Redesigning a nanobody against an archaeal ferredoxin subunit

The target is the ferredoxin subunit of a non-heme iron oxygenase from Candidatus Aenigmatarchaeota archaeon; the sequence may be one domain of it.

Target sequence: MEVKIGKLSDFTEGKMQKVIVNGKDLLVVNIGGTIYSIDDLCTHEECSLADGFIRGEVVTCPCHLAQFNVKTGKKVANPATGVNIADESSFKVKVENNEVFVEV

The binder is a nanobody of 125 residues, numbered here sequentially along the chain rather than by an antibody scheme.

Starting binder: QVQLVESGGGSVQAGGSLRLSCAASGNIVRPITMGWFRQGPGKEREGVASIRSSSGSAYYTDSVKGRFTISQDNAKNTIYLQMNSLKPEDTAMYFCAGLFTIRTSSGPPEKGFYWGRGTQVTVSS

A model of the two together, with the target as the first chain:
């Protein structure tokens, strides 16, 4: 199901935003003009990734410093606790007529 | 810009102790979360311990629980790792990492994440 989440201009390059779609928290980020989305809840202890830090395509969770690739959802680093965590789910994003849609 | 500098590494016999320090300097408003990671020979970097700066809540990987203690001195933007009952498998390069609220020249504070350069710990049997 495709859901409109805003206009392309709403998503500033290099900035993270949390968007709620059908009760699901999504992290949305603009990298190089392309919009990507993964689950916003860190797979470790459900901290919001949008409250963390992003550099390039890697987001760092603020709670225990787990890291994920925002293009793919793949884990880049387990948290500082050493717990082995799962990847984040990624979501397909489409831009049509400067409107941004996510498939959930 | 923030710089993290680790110190306190060295060589020790099994059963010994070491205390690591990581001092953060630069345009810091406050730490958010700081932690220790390590990378042993031929291994991937792994988390060891972390501390949430506001609450002081500490978390540890299972292999170091009861032996290592993370602590903080927020006035100095410094964390410590007291490592007791050291084992040869604790041999690794230990890296500090941290997420900070940082000052900007003309806008609201932002977040920044930084790694230290590491300090070597070698535990001989």
């Amino acid at each position: 199901m495709e859901v409109k989440i805003g206009k392309l201009s709403d998503f500033t390059e290099g900035k993270m935003q949390k968007v709620i779609v059908n009760g699901k928290d999504l992290l949305v980020v603009n990298i190089g003009g392309t919009i990507y989305s993964i689950d916003d809840l860190c797979t470790h202890e459900e901290c919001s990734l949008a409250d963390g830090f992003i550099r390039g395509e890697v987001v760092t969770c603020p709670c225990h410093l787990a890291q994920f690739n925002v293009k793919t959802g793949k884990k880049v680093a387990n948290p500082a606790t050493g717990v082995n965590i799962a990847d984040e789910s990624s979501f397909k994003v489409k831009v049509e007529n400067n409107e941004v849609f996510v498939e959930v | 810009q923030v710089q993290l500098v680790e110190s306190g590494g060295g060589s020790v016999q099994a059963g010994g102790s070491l205390r690591l320090s990581c001092a953060a300097s630069g345009n810091i408003v406050r730490p958010i979360t700081m932690g220790w990671f390590r990378q042993g020979p031929g291994k991937e970097r792994e988390g060891v311990a972390s501390i949430r700066s506001s609450s002081g809540s500490a978390y540890y990987t299972d292999s170091v629980k009861g032996r290592f203690t993370i602590s903080q001195d927020n006035a100095k933007n410094t964390i410590y790792l007291q490592m007791n009952s050291l084992k040869p498998e604790d041999t690794a390069m230990y890296f500090c990492a941290g997420l900070f609220t940082i000052r900007t020249s003309s806008g609201p504070p932002e977040k920044g994440f930084y790694w230290g350069r590491g300090t070597q710990v070698t535990v001989s049997s």

Every structure and every outcome below is computed, not measured in a laboratory.

The site on the target combines an apolar patch (Phe53, Pro62, Leu65) with charged neighbours (Asp51, Arg55) and a loop from Val76 to Gly82. In the starting model, the binder's Leu99, Lys111 and Phe113, all in CDR3, pack on Phe53. The Lys111 side chain also hydrogen-bonds to the backbone of Asp51. In CDR1, Thr33 bonds to the backbone of Pro62 and packs on Leu65, while Tyr59 in CDR2 lies against His64 and Thr81. Framework residues Val48, Ala49 and Thr61 pair backbone to backbone with the Ala80 and Thr81 stretch.

Trial 1. The edits are tyrosine in place of Lys111 and aspartate in place of Phe113, both in CDR3. Together they are expected to reduce affinity greatly, and the starting design remains the incumbent. Lys111 held the backbone of Asp51, and Phe113 packed on Phe53, Thr60 and Leu65. The model finds no reliable placement for the new pair. Aspartate's charge probably suits that apolar patch poorly, though the edits cannot be separated.

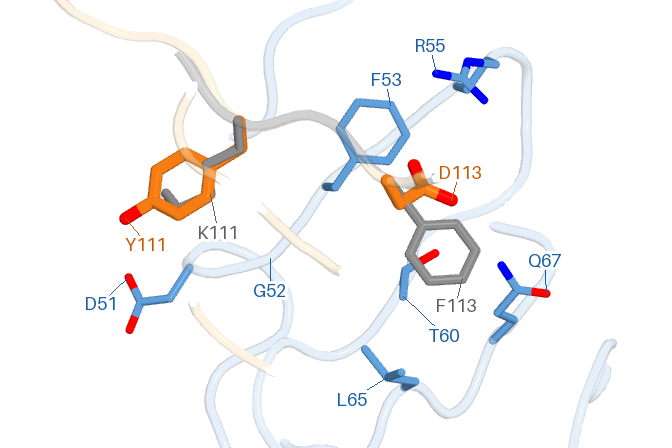
Tyrosine for Lys111 and aspartate for Phe113, laid onto the earlier pose, with old side chains gray, new ones orange and target residues including Asp51, Phe53 and Leu65 blue. Each close-up shows one of several predicted models, with close polar atoms joined by dashes; a bond that most other predictions lack is treated as absent in the text.

Trial 2. The single edit is aspartate in place of Tyr114 in CDR3. It scores far above the incumbent in silico and replaces it. Tyr114 only grazed the target's Arg55, whereas Asp114 forms a salt bridge with it. Opposite charges attract, which likely accounts for much of the gain. Nearby, Phe113 also picks up packing on Gln67.

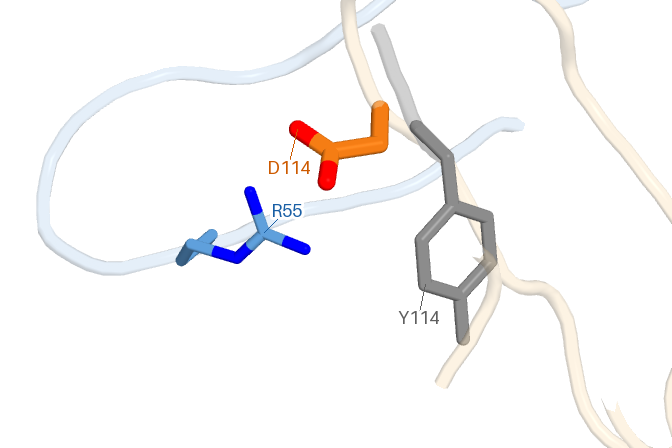
Aspartate in place of Tyr114, shown with the target's Arg55.

Trial 3. Four CDR3 edits arrive together: isoleucine for Leu99, lysine for Pro108, arginine for Lys111 and leucine for Phe113. The set underperforms the incumbent by a wide margin in silico and is dropped. Leu99 had packed on Phe53 and Pro62, Lys111 had held Asp51, and Phe113 had covered the apolar patch; Pro108 had no steady contact. The new complex has no dependable pose, so the contacts cannot say which edit does the harm.

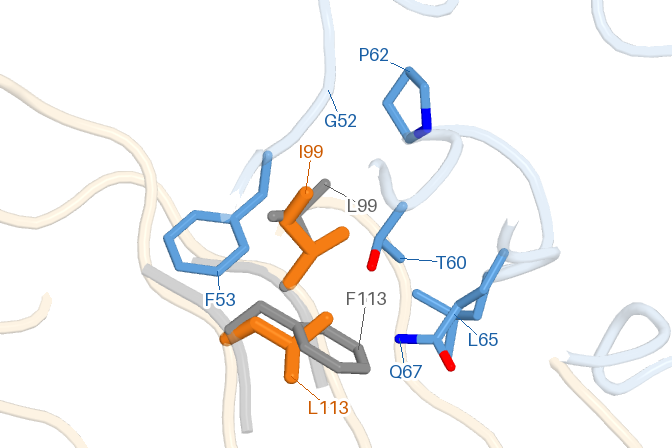
Leucine for Phe113 and isoleucine for Leu99, near the target's Phe53, Pro62 and Leu65.

Trial 4. Phenylalanine replaces Met34 in CDR1, while in CDR3 valine replaces Leu99, tyrosine replaces Glu110 and aspartate replaces Lys111. Predicted affinity is much lower, and the incumbent stands. Met34 and Glu110 made only glancing contact, with Leu65 and Lys15 of the target; Leu99 and Lys111 did more. No trustworthy pose emerges. One plausible factor is that aspartate at 111 sets a negative charge near the target's own Asp51.

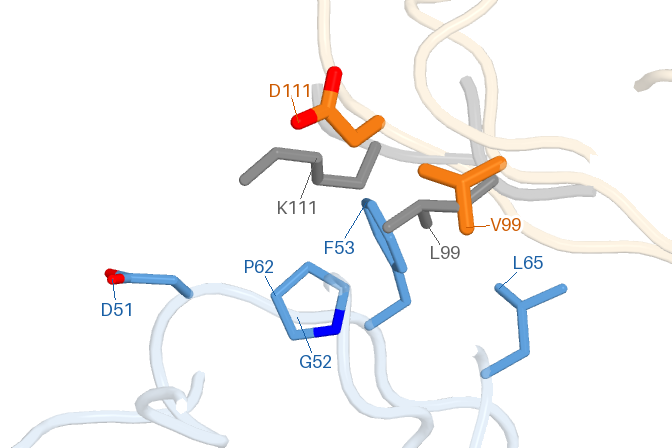
Valine for Leu99 and aspartate for Lys111, near the target's Asp51, Phe53 and Pro62.

Trial 5. Valine takes the place of Thr33 in CDR1, and threonine that of Tyr59 in CDR2. The pair is expected to enhance affinity, and both edits carry forward. Val33 keeps the packing on Leu65 but gives up the bond to Pro62's backbone. Thr59 merely brushes His64 and Thr81, where tyrosine had packed, and the binder's Arg52 stops packing on Cys63. The contacts thin out, so they do not explain the gain.

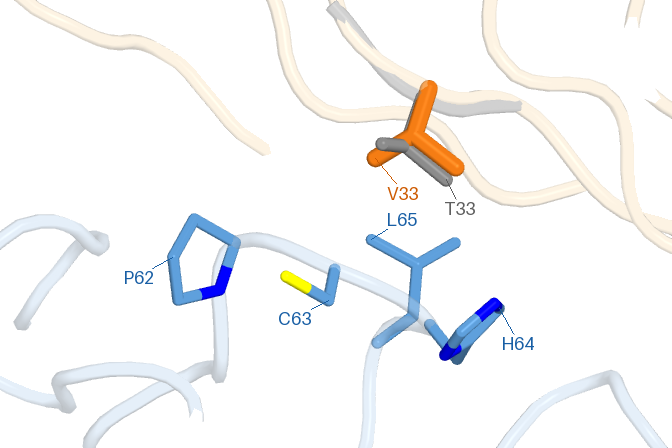
Valine in place of Thr33, near the target's Pro62 and Leu65.

Trial 6. Arginine replaces Lys111 in CDR3, alone. The predicted result is about level with the incumbent, which keeps its lysine. Both side chains bond to the backbone of Asp51. Lysine packs on Asp51 and Gly52, arginine on Gly52 and Phe53. The two share a positive charge and a long reach, which probably explains why so little changes.

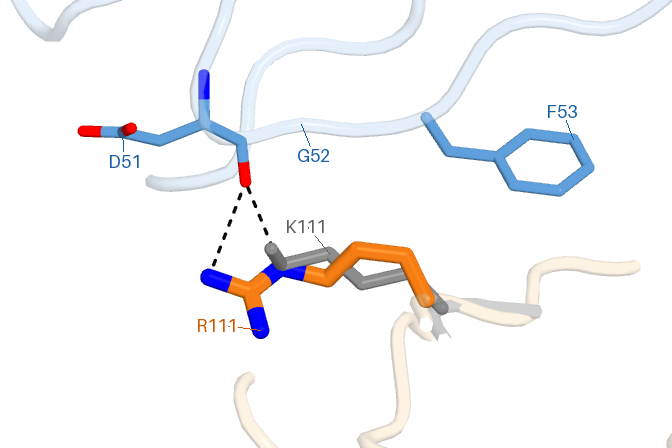
Arginine in place of Lys111, near the target's Asp51, Gly52 and Phe53.

Trial 7. Phenylalanine replaces Val33 in CDR1, methionine replaces Arg52 in CDR2 and glutamine replaces Phe113 in CDR3. The combination scores far below the incumbent, which is unchanged. Val33 packed on Leu65, Arg52 bonded to the backbone of Pro62 and Cys63, and Phe113 packed on Phe53, Thr60, Leu65 and Gln67. The variant has no convincing pose. Glutamine's polar side chain may fit poorly against the apolar patch, but no single edit can be blamed.

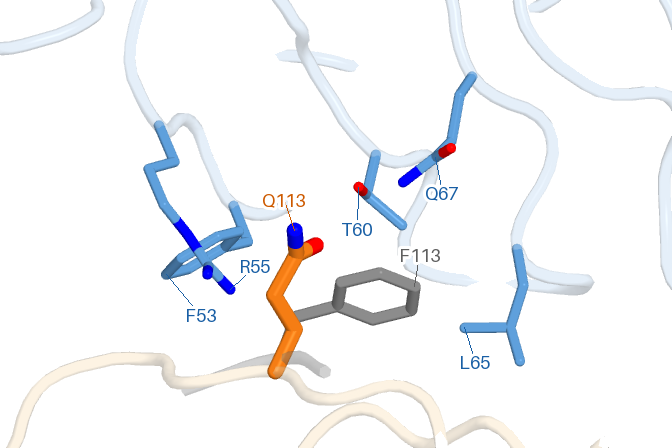
Glutamine in place of Phe113, laid onto the earlier pose, near the target's Phe53, Leu65 and Gln67.

Trial 8. Threonine returns at Val33 and tyrosine at Asp114, alongside arginine for Lys111 and leucine for Phe113. The set is expected to hurt badly, and the incumbent holds. Thr33 regains its bond to the backbone of Pro62, and Arg111 bonds to the backbone of both Asp51 and Gly52. Leu113, however, loses touch with Leu65, Gln67 and Arg55, and Tyr114 has no steady contact. Losing the negative charge beside Arg55 is a likely contributor, since trial 2 tested that position by itself.

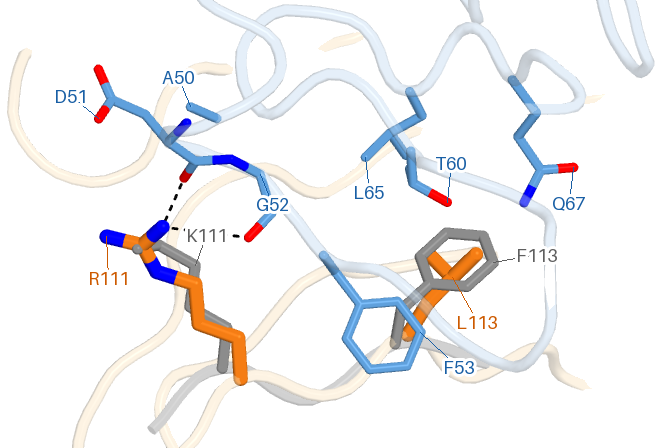
Leucine for Phe113 and arginine for Lys111, near the target's Asp51, Phe53 and Leu65.

Trial 9. Asparagine replaces Ser50 in CDR2, while arginine replaces Leu99 and alanine replaces Gly112 in CDR3. Affinity is predicted to fall steeply, so nothing is carried forward. Leu99 had packed on Phe53 and Pro62; Ser50 and Gly112 were at the margins of the contact. The model offers no firm pose. Arginine puts a charge where an apolar side chain met apolar residues, a probable but unisolated cause.

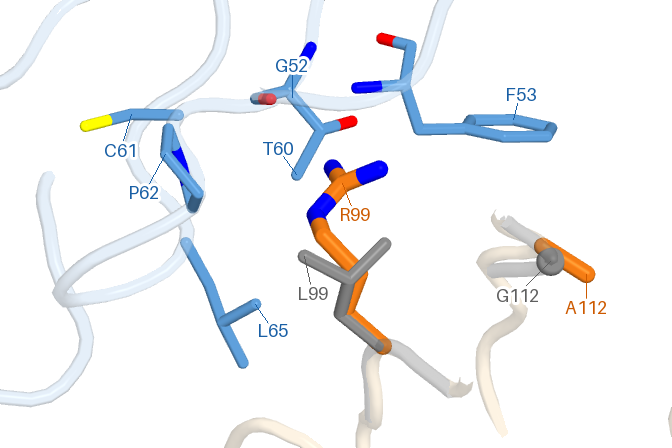
Arginine for Leu99 and alanine for Gly112, laid onto the earlier pose, near the target's Phe53 and Pro62.

Trial 10. Tyrosine replaces Gly112 in CDR3, the only edit. In silico it performs much like the incumbent, which stays. Despite its size, Tyr112 makes only light contact with Phe53 and Arg55, where glycine lightly met Phe53. Meanwhile Leu99 loses its packing on Phe53. A large side chain that finds little to hold probably has little to add.

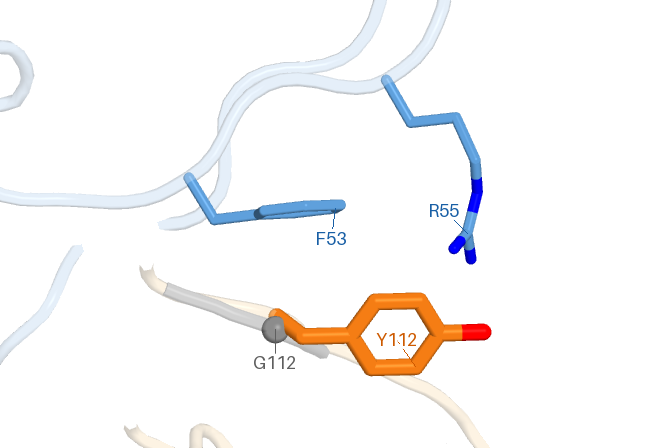
Tyrosine in place of Gly112, near the target's Phe53 and Arg55.

Trial 11. Serine replaces Asp114 in CDR3, again a lone edit. It scores far below the incumbent, and the aspartate remains. In this incumbent's model Asp114 only lightly meets Arg55; serine has no steady contact at all. Serine is polar but uncharged, so the likely loss is the attraction between opposite charges.

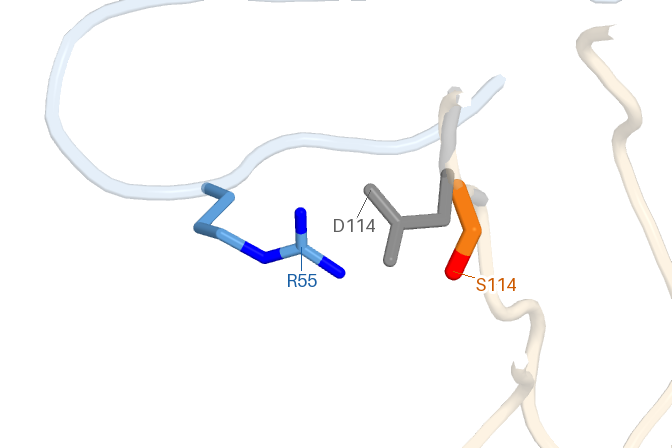
Serine in place of Asp114, near the target's Arg55.

Trial 12. Alanine replaces Ser50 and asparagine replaces Arg52 in CDR2, while arginine replaces Lys111 and glycine replaces Phe113 in CDR3. Predicted affinity is higher, and all four edits join the incumbent. The binder settles differently on the target. Ala50 packs on Leu65, Arg111 still holds the backbone of Asp51, and the binder's Arg45 now bonds to Gln67 and packs on Val76. In exchange, Asn52 has no steady contact, Gly113 only skims Phe53, and Phe37 and Val48 let go of Ala80. The new framework contacts may offset those losses, but credit cannot be divided among the edits.

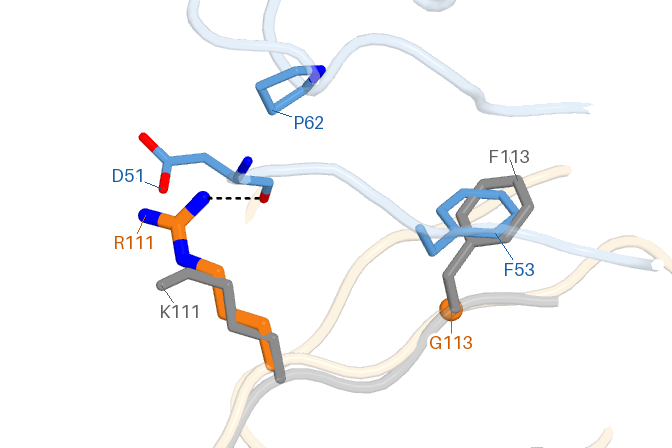
Glycine for Phe113 and arginine for Lys111, with the old binder laid onto the new pose, near the target's Asp51, Phe53 and Pro62.

Trial 13. Serine returns at Ala50, tyrosine returns at Thr59, and leucine replaces Gly113. The trio underperforms by a large margin in silico, leaving the incumbent in place. Ser50 loses the packing on Leu65, and Tyr59 loses the bond that Thr59's side chain made to Ala80's backbone. Leu113 packs on Phe53 and Thr60, but the binder moves and Arg45 gives up Gln67, Val76 and Ala77. Added bulk at 113 may favour that move, although three edits share the result.

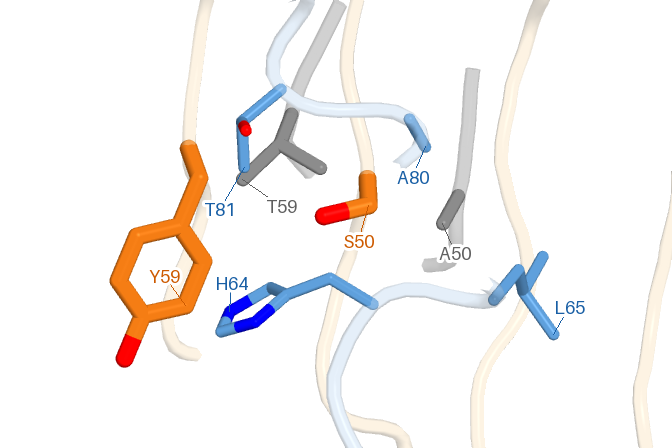
Tyrosine for Thr59 and serine for Ala50, near the target's His64, Leu65 and Ala80.

Trial 14. Threonine returns at Val33, and leucine replaces Gly113. Together they are expected to reduce affinity greatly, and neither is kept. Thr33 bonds to Pro62's backbone and still packs on Leu65, while Leu113 packs on Phe53 and Thr60. Yet the binder shifts again, and Arg45 loses Gln67, Val76 and Ala77. The loss of those framework contacts may matter more than the local gains.

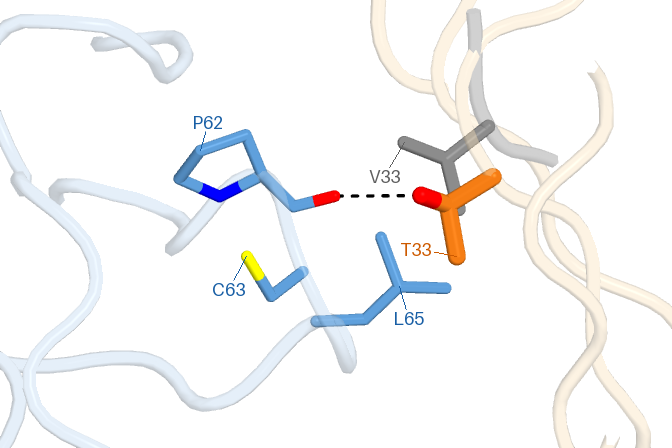
Threonine in place of Val33, near the target's Pro62, Cys63 and Leu65.

Trial 15. Methionine replaces Thr59 in CDR2, while glutamate replaces Gly98 and tyrosine replaces Gly113 in CDR3. The set scores far below the incumbent, which is retained. Thr59 packed on His64 and Thr81 and bonded to the backbone of Ala80; the two glycines lay lightly against Phe53. The variant yields no reliable pose. Glutamate's charge beside aromatic Phe53 is one possible problem among three.

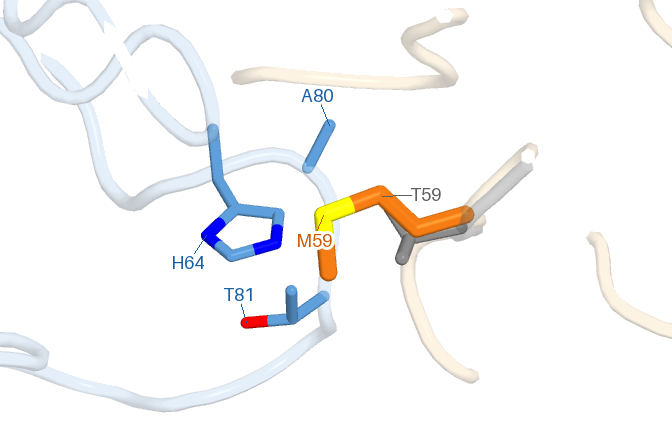
Methionine in place of Thr59, laid onto the earlier pose, near the target's His64, Ala80 and Thr81.

Trial 16. Threonine replaces Ala58 in CDR2, while proline replaces Ala97 and alanine replaces Gly112 in CDR3. The trio outperforms the incumbent in silico, and all three edits carry forward. Thr58 and Ala112 make no steady contact, and Pro97 just reaches Phe53 and Leu65. Elsewhere, Thr61 gains a backbone pairing with Ala80. These small changes do not clearly explain the gain, nor show which edit supplies it.

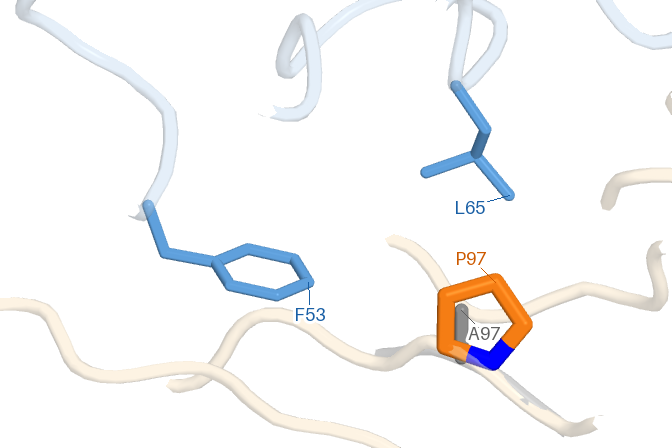
Proline in place of Ala97, near the target's Phe53 and Leu65.

Trial 17. Phenylalanine replaces Ala50 in CDR2, while tyrosine replaces Pro97 and alanine replaces Gly98 in CDR3. Predicted affinity is much lower, and the incumbent stays. Phe50 packs on His64, Leu65 and Ala80, and Tyr97 on Leu65. But Val33 loses Pro62, Phe37 loses Gln67 and Thr59 loses His64. The larger side chains probably crowd out neighbours that were already well placed.

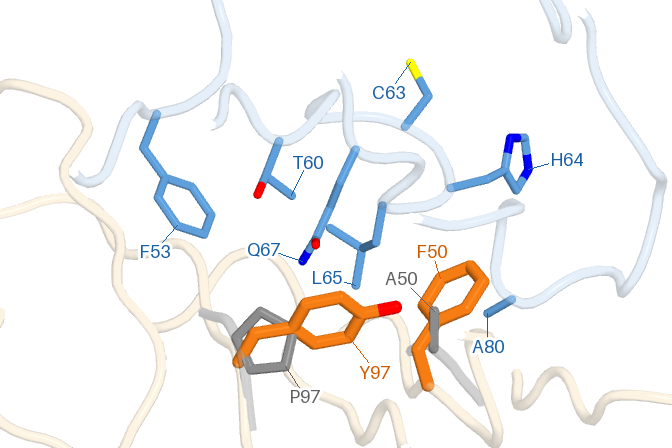
Phenylalanine for Ala50 and tyrosine for Pro97, near the target's His64, Leu65 and Ala80.

The best design is therefore the one from trial 16, which scores far above the starting binder in silico.

Final binder: QVQLVESGGGSVQAGGSLRLSCAASGNIVRPIVMGWFRQGPGKEREGVAAINSSSGSTTYTDSVKGRFTISQDNAKNTIYLQMNSLKPEDTAMYFCPGLFTIRTSSGPPERAGDWGRGTQVTVSS

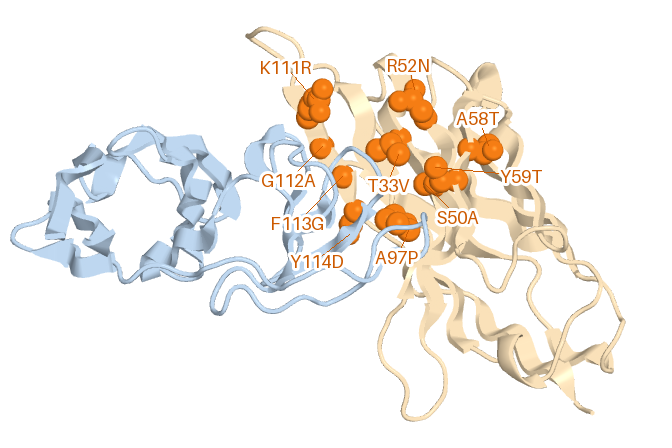
The whole final complex, with the target pale blue, the binder pale orange and the side chains that differ from the start as orange spheres.

What this target wants from a binder

The clearest lesson the predictions offer is at position 114, facing Arg55. Aspartate gains greatly over tyrosine and loses greatly when swapped for serine, each time as a lone edit. A negative charge is favored there.

At 111, next to Asp51, the predictions favor a long, positively charged side chain. Lysine and arginine perform alike when swapped alone; tyrosine and aspartate appear only in losing combinations.

The apolar patch favors modest apolar side chains. Leu99 packs on Phe53 and Pro62, and isoleucine, valine and arginine there all appear in losing sets. Val33 and Ala50 sit against Leu65, and the larger phenylalanine fares badly at both positions, though never alone. Threonine at 59 holds the backbone of Ala80, and the sets that bring in tyrosine or methionine lose.

Position 113 is subtler. Phenylalanine served the early pose, but glycine belongs to the better, shifted one, and every set that adds leucine or tyrosine to that later design loses. Small looks safest here, with the caveat that no trial isolates it.

The framework matters too. Arg45 reaches Gln67, Val76 and Ala77, Trp115 packs on Phe53, Arg55, Val58 and Gln67, and Gly47, Tyr60 and Thr61 pair with the backbone of Asn78 and Ala80. The predictions favor edits that leave this arrangement undisturbed, and they caution against judging an edit by its own new contacts alone.